The starting design is a nanobody modelled against the cobalamin biosynthesis protein CbiX from Bacillota, lying across a target helix and the strand beside it.

Target sequence: MKEGIILLGHGSRREEANQEIHQMAKNIQERNPEGLYEVGFLSFGEPNIGDAAKRLIKKGVEKIIVMPMFLVTGNHIKRDIPSRLMMLKTTHPDVVFVLAKHFGPHPGILDIVEDRIKEAQAL

Starting nanobody: QVQLVEYGGGSVQAGGYLRLSCVASGSIDDDYIMGWYRQAPGKERELVASILSSGSASYADSVKGRFTISRDNAKNTVYLQMNSLKPEDTAVYYCAAFDIRNLNNEYWGQGTQVTVSS

Folding the sequences together gives this model.
């Protein structure tokens, strides 16, 4: 089953915030050259999640993993993303949609926290 | 596995009301979108109403203002209050659960008949 991944950002009218999601996607693509990655946004920013899904489907993807680029839970995790995934499933009934967990208190996030504190302490 | 059983179907005259309930075996809390679907003879199954674990509900245009979906996660139960019923509402009504972690994990009840006569 051919898989694709949507890195899903909230989306911002401030384009520099959206570009951080795009940069993460570029970096992950470089780590996994065989992988199929698209960026999608929930609110503002291009492409939206629907367009990102359509791009993967045009490449022959049969399973889409949606990875929420969110630190903590909230209305987007509990309401908005589930609602959009149901719309996508309705529009693309032959595609498998899977929702990954958001970042949350993952051990890898703690490493980033310690690094950023250490950098600030040196100022 | 989630098993779903619908209750509350029956026959009523136009303008009447019914309340459907759907009891789930197993947890249907934060991980499931719940919905009611219906299928009239010779037609495709269609969404009637859906409800997220947050309580946020959506409705088909044909039932807005007449039907209300609700869920009680503590009882693993979903309800459909159907008011102002019309002959066009005649169908088999199905309860469905969709696993938010993988939306192809779908669970369906066997359905309950609703018949609305003129």
């Amino acid at each position: 089953m051919k898989e694709g991944i949507i890195l899903l950002g909230h989306g911002s009218r401030r384009e520099e915030a959206n570009q951080e999601i795009h940069q993460m996607a570029k970096n992950i693509q470089e780590r996994n050259p065989e992988g199929l990655y698209e960026v999608g946004f929930l609110s503002f920013g291009e492409p939206n999640i629907g367009d990102a899904a359509k791009r993967l489907i045009k490449k022959g993807v049969e399973k889409i993993i949606v990875m929420p680029m969110f630190l903590v839970t909230g209305n987007h995790i509990k309401r908005d993303i589930p609602s959009r995934l149901m719309m996508l499933k309705t529009t693309h009934p032959d595609v498998v949609f899977v929702l990954a967990k958001h970042f949350g208190p993952h051990p890898g996030i703690l490493d980033i926290v310690e690094d950023r504190i250490k950098e600030a302490q040196a100022l | 596995q989630v098993q779903l059983v619908e209750y509350g179907g029956g026959s009523v005259q136009a303008g009447g009301y019914l309340r459907l309930s759907c009891v789930a075996s197993g947890s249907i809390d934060d991980d499931y979108i719940m919905g009611w679907y219906r299928q009239a003879p010779g037609k495709e199954r269609e969404l009637v109403a859906s409800i997220l674990s947050s309580g946020s509900a959506s409705y088909a245009d044909s039932v807005k203002g007449r039907f209300t979906i609700s869920r009680d996660n503590a009882k693993n139960t979903v309800y459909l209050q159907m008011n102002s019923l019309k002959p066009e509402d005649t169908a088999v009504y199905y309860c469905a659960a969709f696993d938010i972690r993988n939306l192809n994990n779908e669970y369906w009840g066997q359905g309950t008949q609703v018949t609305v006569s003129s």

Numbering is sequential along each chain rather than by an antibody scheme. All structures and outcomes here are computed, so binding is predicted, never measured.

On the helix, the nanobody's Asp30 forms a salt bridge with Lys78, and its Ile33 rests on Pro82 and Met86. From CDR2, Leu52 and Ser56 lie against the target's Arg79. In CDR3, Phe98 meets the target's Met86, Ile100 its Pro82 and Glu106 its Lys89. Further backbone hydrogen bonds join the nanobody's Arg101 and Leu103 to Leu99 and Phe97 on the target strand.

## Candidate 1: position 33

With valine in place of Ile33, the design comes out behind in the prediction. Isoleucine covers the target's Pro82 and Met86, whereas the valine version finds no convincing placement. Valine is only one carbon smaller, which suggests that reach matters on this hydrophobic patch. The starting design remains the current lead.

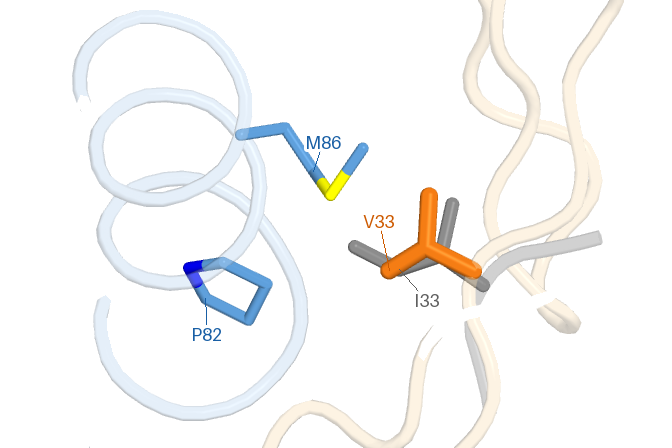
Valine in place of Ile33 by the target's Pro82 and Met86, with the old side chain gray, the new one orange and target residues blue. Here and below, any dashes link polar atoms that lie close in one sampled model; only those that persist from model to model count as bonds in the text.

## Candidate 2: positions 52, 54 and 104

Threonine in place of Leu52, aspartate in place of Ser54 and aspartate in place of Asn104 together come out ahead. Thr52 keeps the contact with the target's Arg79. Asp54 settles against Lys78, which serine only grazed, and Asp104 trades packing on Val96 for a salt bridge with Lys89. Acids plausibly suit this basic surface, though no single change can be credited. All three carry forward.

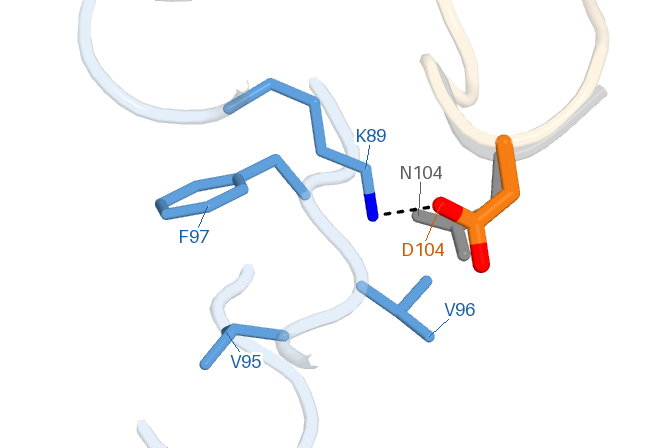
Aspartate in place of Asn104, with the target's Lys89, Val95, Val96 and Phe97.

## Candidate 3: positions 33 and 56

The prediction puts phenylalanine in place of Ile33, with threonine in place of Ser56, behind the current lead. The old residues touch the target's Pro82 and Arg79 respectively; the new design has no reliable pose. A ring may crowd the helix, but either change could be responsible.

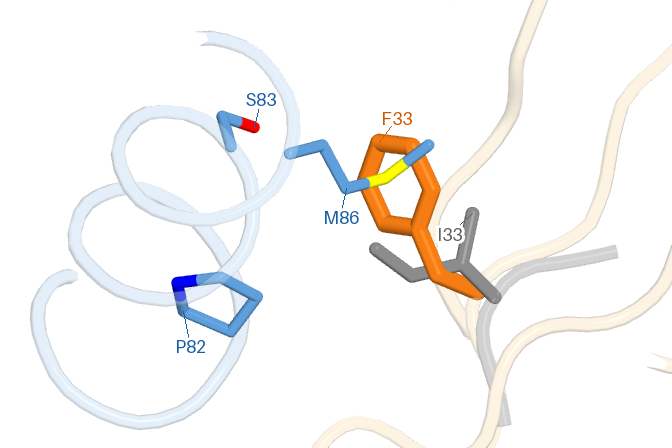
Phenylalanine in place of Ile33, beside the target's Pro82, Ser83 and Met86.

## Candidate 4: positions 33 and 100

Phenylalanine in place of Ile33, now with tyrosine in place of Ile100, also comes out behind. Both isoleucines rest on the target's Pro82, and with rings there the model cannot place the nanobody confidently. Phe33 is common to this candidate and the previous one, making it a suspect without isolating it.

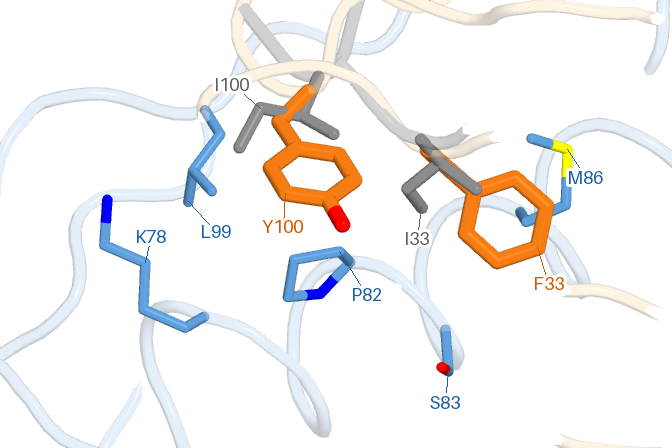
Tyrosine in place of Ile100 and phenylalanine in place of Ile33, around the target's Lys78, Pro82 and Met86.

## Candidate 5: position 56

Phenylalanine in place of Ser56 comes out far ahead and gives the new current lead. The partner is still the target's Arg79, but a ring offers broad packing and possibly a cation–π interaction. The wider interface shifts too: the nanobody's framework Tyr37 now meets Met86 and Thr90, hydrogen-bonding to the latter. Meanwhile its Asp54 leaves the target's Lys78, and its Leu103 leaves Met86.

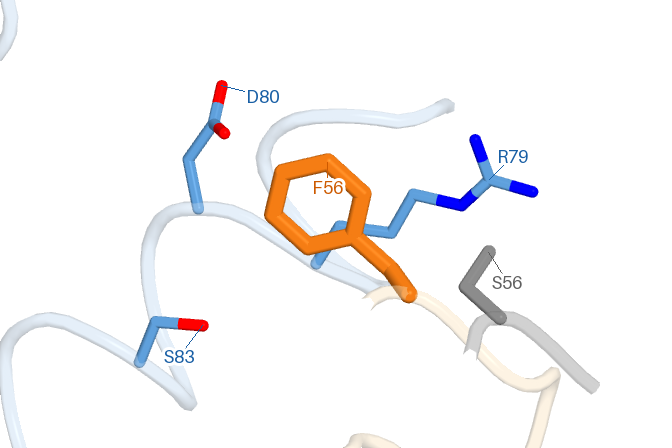
Phenylalanine in place of Ser56, near the target's Arg79, Asp80 and Ser83.

## Candidate 6: positions 101 and 106

Valine in place of Arg101, plus asparagine in place of Glu106, falls far behind in the prediction. Position 101 keeps its backbone hydrogen bond to the target's Leu99, and position 106 merely brushes Lys89 either way. The contacts do not explain the loss.

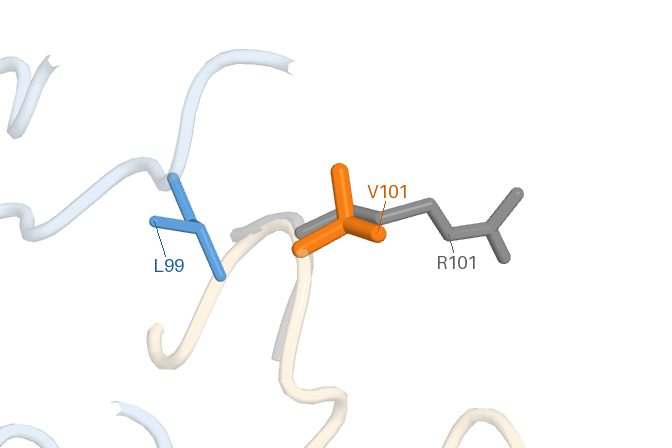
Valine in place of Arg101, opposite the target's Leu99.

## Candidate 7: position 56

Tyrosine in place of Phe56 comes out about level. It lies on the target's Arg79 as phenylalanine does, so the shared ring seems to be what counts, with the hydroxyl adding little. The current lead keeps Phe56.

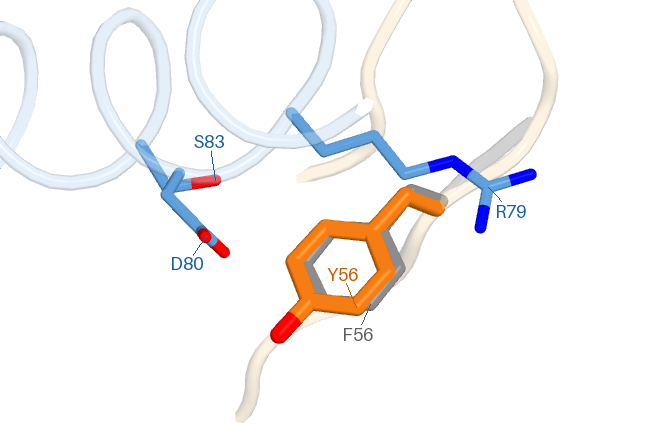
Tyrosine in place of Phe56, near the target's Arg79, Asp80 and Ser83.

## Candidate 8: position 54

With valine in place of Asp54, the design drops far behind. In the current lead, the aspartate packs against the target's Arg79 and forms a salt bridge with it. Valine cannot pair with that charge and touches Lys78 instead, while the nanobody's Tyr37 loses Met86 and Thr90. This lone change suggests that the salt bridge helps seat the whole nanobody.

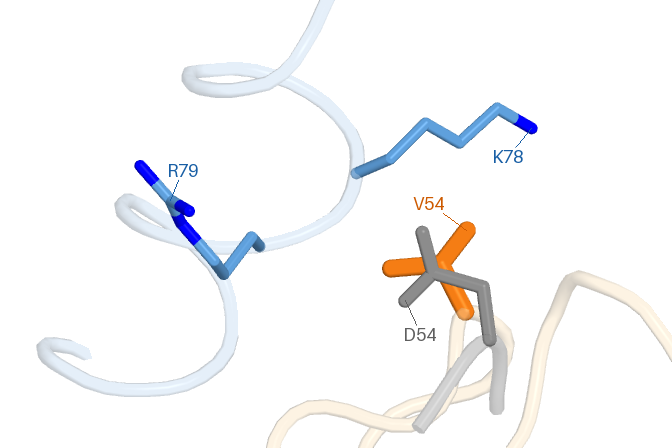
Valine in place of Asp54, with the target's Lys78 and Arg79.

## Candidate 9: positions 103 and 104

Phenylalanine in place of both Leu103 and Asp104 comes out far behind. Leu103 sits against the target's Leu85, Lys89 and Phe97, while Asp104 pairs with Lys89 and touches Val96. The changed design has no trustworthy pose. Lost charge pairing or the bulk of adjacent rings could be the cause.

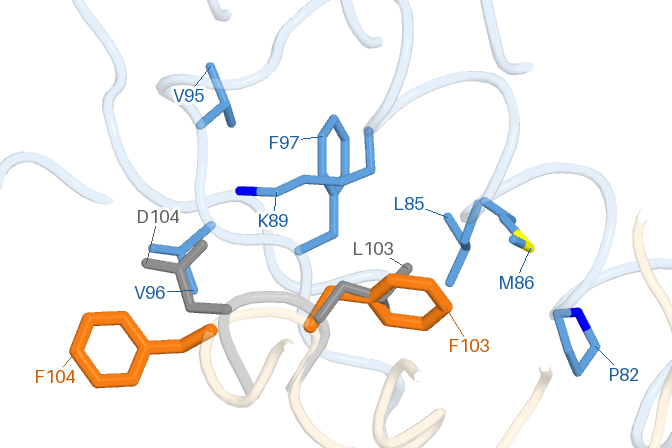
Phenylalanine in place of Leu103 and Asp104, with target residues including Leu85, Lys89, Val96 and Phe97.

## Candidate 10: position 56

Histidine in place of Phe56 lands far behind in the prediction. It still touches the target's Arg79, so contact alone is not enough. Its smaller, more polar ring is probably a poorer partner for arginine than the six-membered ring of phenylalanine or tyrosine.

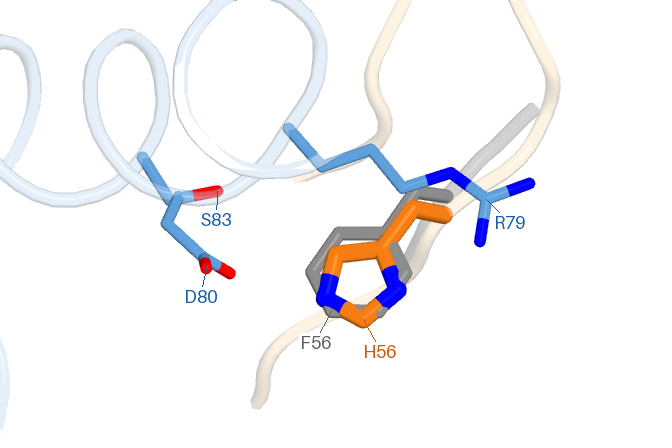
Histidine in place of Phe56, near the target's Arg79, Asp80 and Ser83.

## Candidate 11: positions 50 and 102

Threonine in place of Ser50 and arginine in place of Asn102 leave the design far behind. Thr50 only skims the target's Met86, where serine packed. Arg102 keeps Val98 and adds Val96, but brings its positive charge close to the target's Lys63. The nanobody's Glu106 gains a salt bridge with Lys89, yet its Tyr37 loses Met86 and Thr90. Repulsion and poorer seating may both contribute.

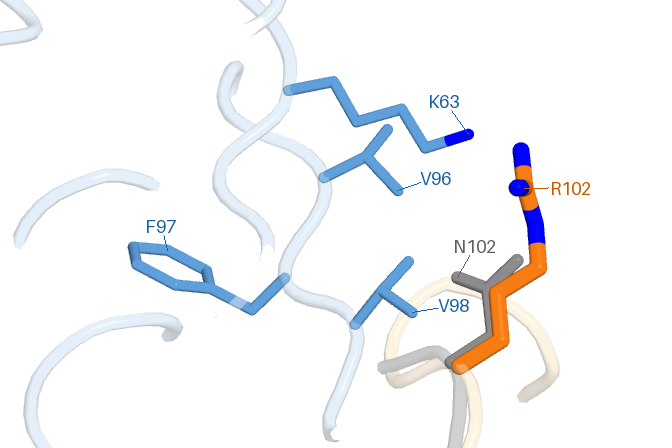
Arginine in place of Asn102, with the target's Lys63, Val96, Phe97 and Val98.

## Candidate 12: positions 33 and 56

Combining valine in place of Ile33 with lysine in place of Phe56 puts the candidate far behind. No dependable pose emerges to replace the old packing on the target's Pro82, Met86 and Arg79. Valine has already cost ground alone, and lysine would presumably be repelled by Arg79.

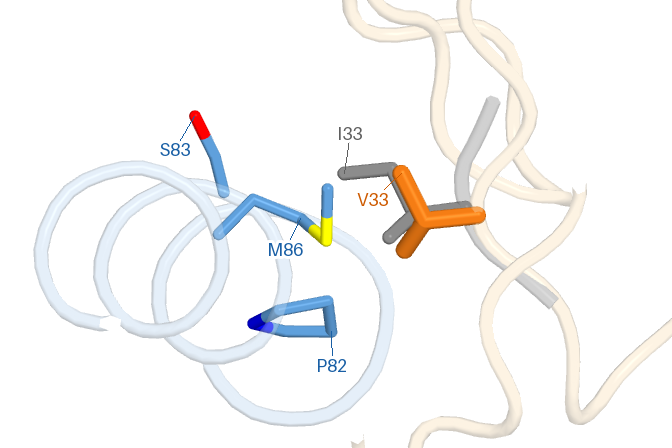
Valine in place of Ile33, beside the target's Pro82, Ser83 and Met86.

## Candidate 13: positions 103 and 106

Phenylalanine in place of Leu103, with glutamine in place of Glu106, comes out ahead in the prediction. Phe103 keeps leucine's contacts with the target's Leu85, Lys89 and Phe97, backbone hydrogen bond included, and extends to Pro82 and Met86. Gln106, like glutamate, hardly reaches Lys89. Elsewhere, the nanobody's Leu47 gains the target's Met87 and its Phe98 loses Lys89.

Fuller packing between helix and strand is a plausible explanation, though the changes are not separated. The result also suggests that candidate 9 suffered from Phe104 or from the pairing of rings. Both changes enter the current lead.

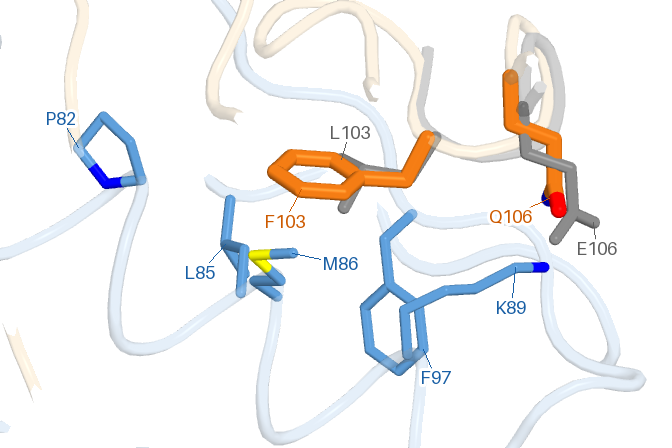
Phenylalanine in place of Leu103 and glutamine in place of Glu106, with the target's Pro82, Leu85, Met86, Lys89 and Phe97.

## Candidate 14: position 33

Valine in place of Ile33, tried on the current lead, again comes out behind. Isoleucine now spans the target's Pro82, Ser83 and Met86, while valine retains only Met86. That supports the idea that the shorter side chain covers too little of the helix.

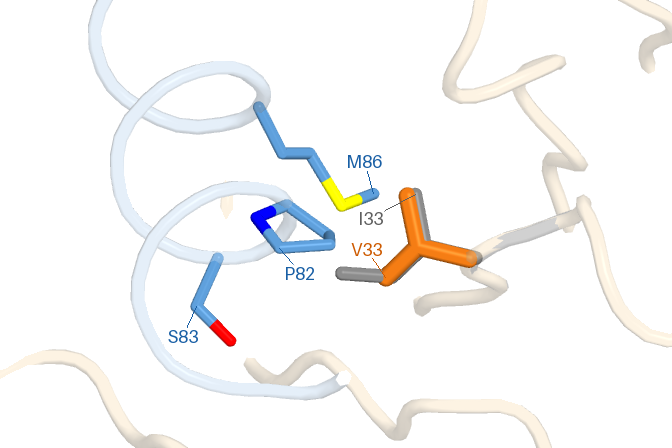
Valine in place of Ile33, with the target's Pro82, Ser83 and Met86.

## Candidate 15: positions 33, 100 and 103

Leucine in place of Ile33, glutamate in place of Ile100 and arginine in place of Phe103 come out far behind. All three old residues converge on the target's Pro82, and without them the pose is uncertain. Putting charges on this largely nonpolar patch is probably costly; leucine's own effect cannot be read.

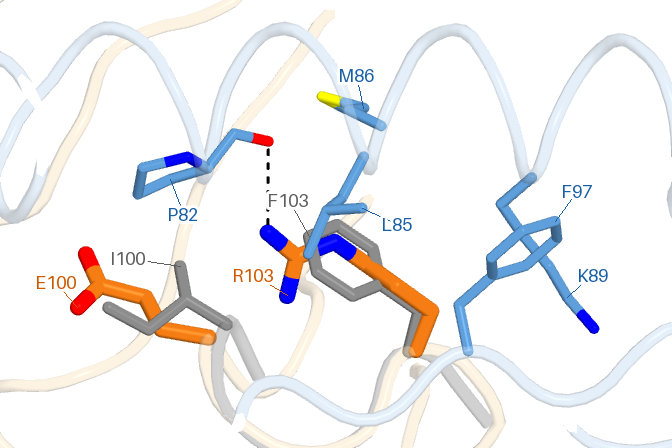
Arginine in place of Phe103 and glutamate in place of Ile100, near the target's Pro82, Leu85, Met86, Lys89 and Phe97.

## Candidate 16: positions 56 and 58

The prediction leaves valine in place of Phe56, with tyrosine in place of Ser58, far behind. Val56 still touches the target's Arg79, and Tyr58 packs against Met87 where serine scarcely reached Ser83. However, the nanobody's Phe103 no longer packs on the target's Phe97. Losing the ring at 56 is a likely cost, though Tyr58 may share the blame.

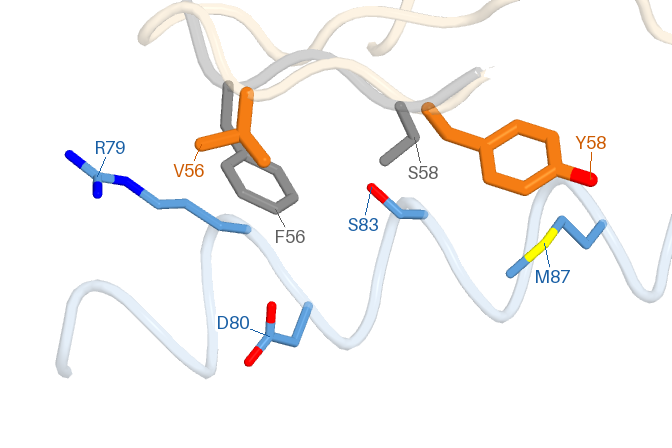
Valine in place of Phe56 and tyrosine in place of Ser58, with the target's Arg79, Asp80, Ser83 and Met87.

## Candidate 17: positions 103 and 104

With tyrosine in place of Phe103 and lysine in place of Asp104, the design comes out far behind. Neither new residue holds a consistent target contact, so the packing between helix and strand and the salt bridge to Lys89 disappear. The nanobody's Ile33 also loses the target's Ser83. Charge reversal beside Lys89, or a hydroxyl in a nonpolar site, could dislodge the loop.

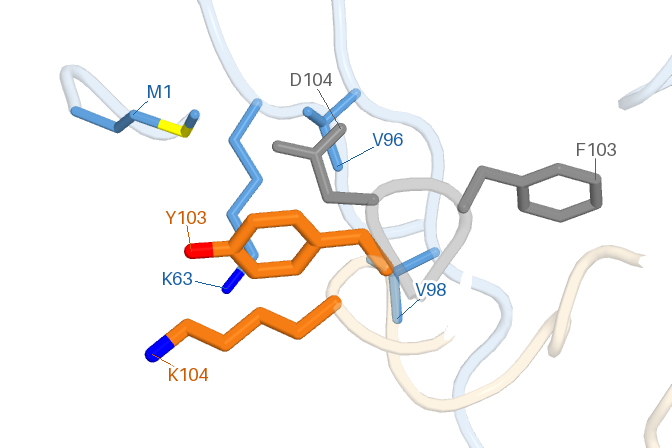
Tyrosine in place of Phe103 and lysine in place of Asp104, with the old binder laid onto the new pose and the target's Met1, Lys63, Val96 and Val98 drawn.

## Candidate 18: positions 52, 56 and 104

Isoleucine in place of Thr52, aspartate in place of Phe56 and proline in place of Asp104 fall far behind in the prediction. The old residues engage the target's Arg79, Lys89 and Val96, and the model finds no secure arrangement without them. The ring and a salt bridge go at once, and proline may strain CDR3, so the cause cannot be singled out.

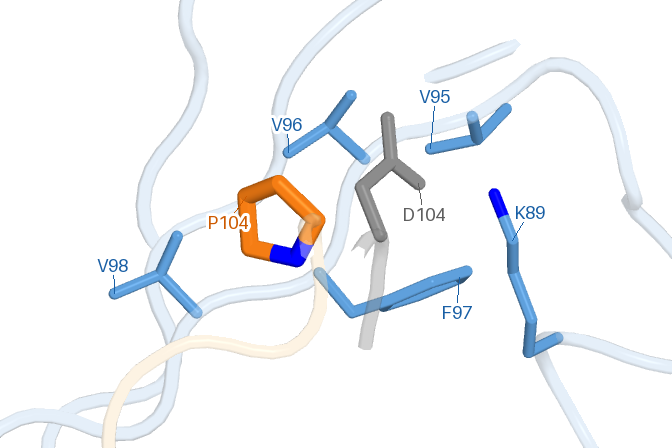
Proline in place of Asp104, with the target's Lys89 and Val95 to Val98.

## What this target wants

The best design is candidate 13, which comes out far ahead of the start and has a confidently predicted interface. It carries Thr52, Asp54, Phe56, Phe103, Asp104 and Gln106.

Final nanobody: QVQLVEYGGGSVQAGGYLRLSCVASGSIDDDYIMGWYRQAPGKERELVASITSDGFASYADSVKGRFTISRDNAKNTVYLQMNSLKPEDTAVYYCAAFDIRNFDNQYWGQGTQVTVSS

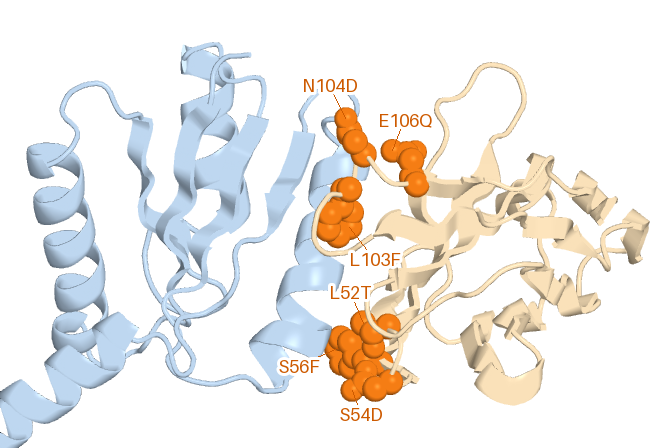
The whole final complex, with the target pale blue, the binder pale orange and side chains that differ from the start as orange spheres.

Around the target's Arg79, the predictions favor aspartate at binder position 54 and phenylalanine or tyrosine at 56, with Thr52 alongside. On the patch around its Pro82 and Met86, they favor hydrophobic side chains that fit closely: isoleucine at 33 and, on evidence from combined changes, isoleucine at 100 and phenylalanine at 103. The nanobody's Tyr37, Leu47, Ser50 and Phe98 complete the cover over Met86.

Along the target strand, the favored design keeps backbone hydrogen bonds from binder positions 101 and 103, and an aspartate at 104 pairs with the target's Lys89, although that residue is never tested alone.

The predictions argue against valine at binder positions 33 or 54 and histidine at 56. More tentatively, they disfavor a ring at 33, charges on the hydrophobic patch, and positive side chains facing the target's Lys63, Arg79 or Lys89.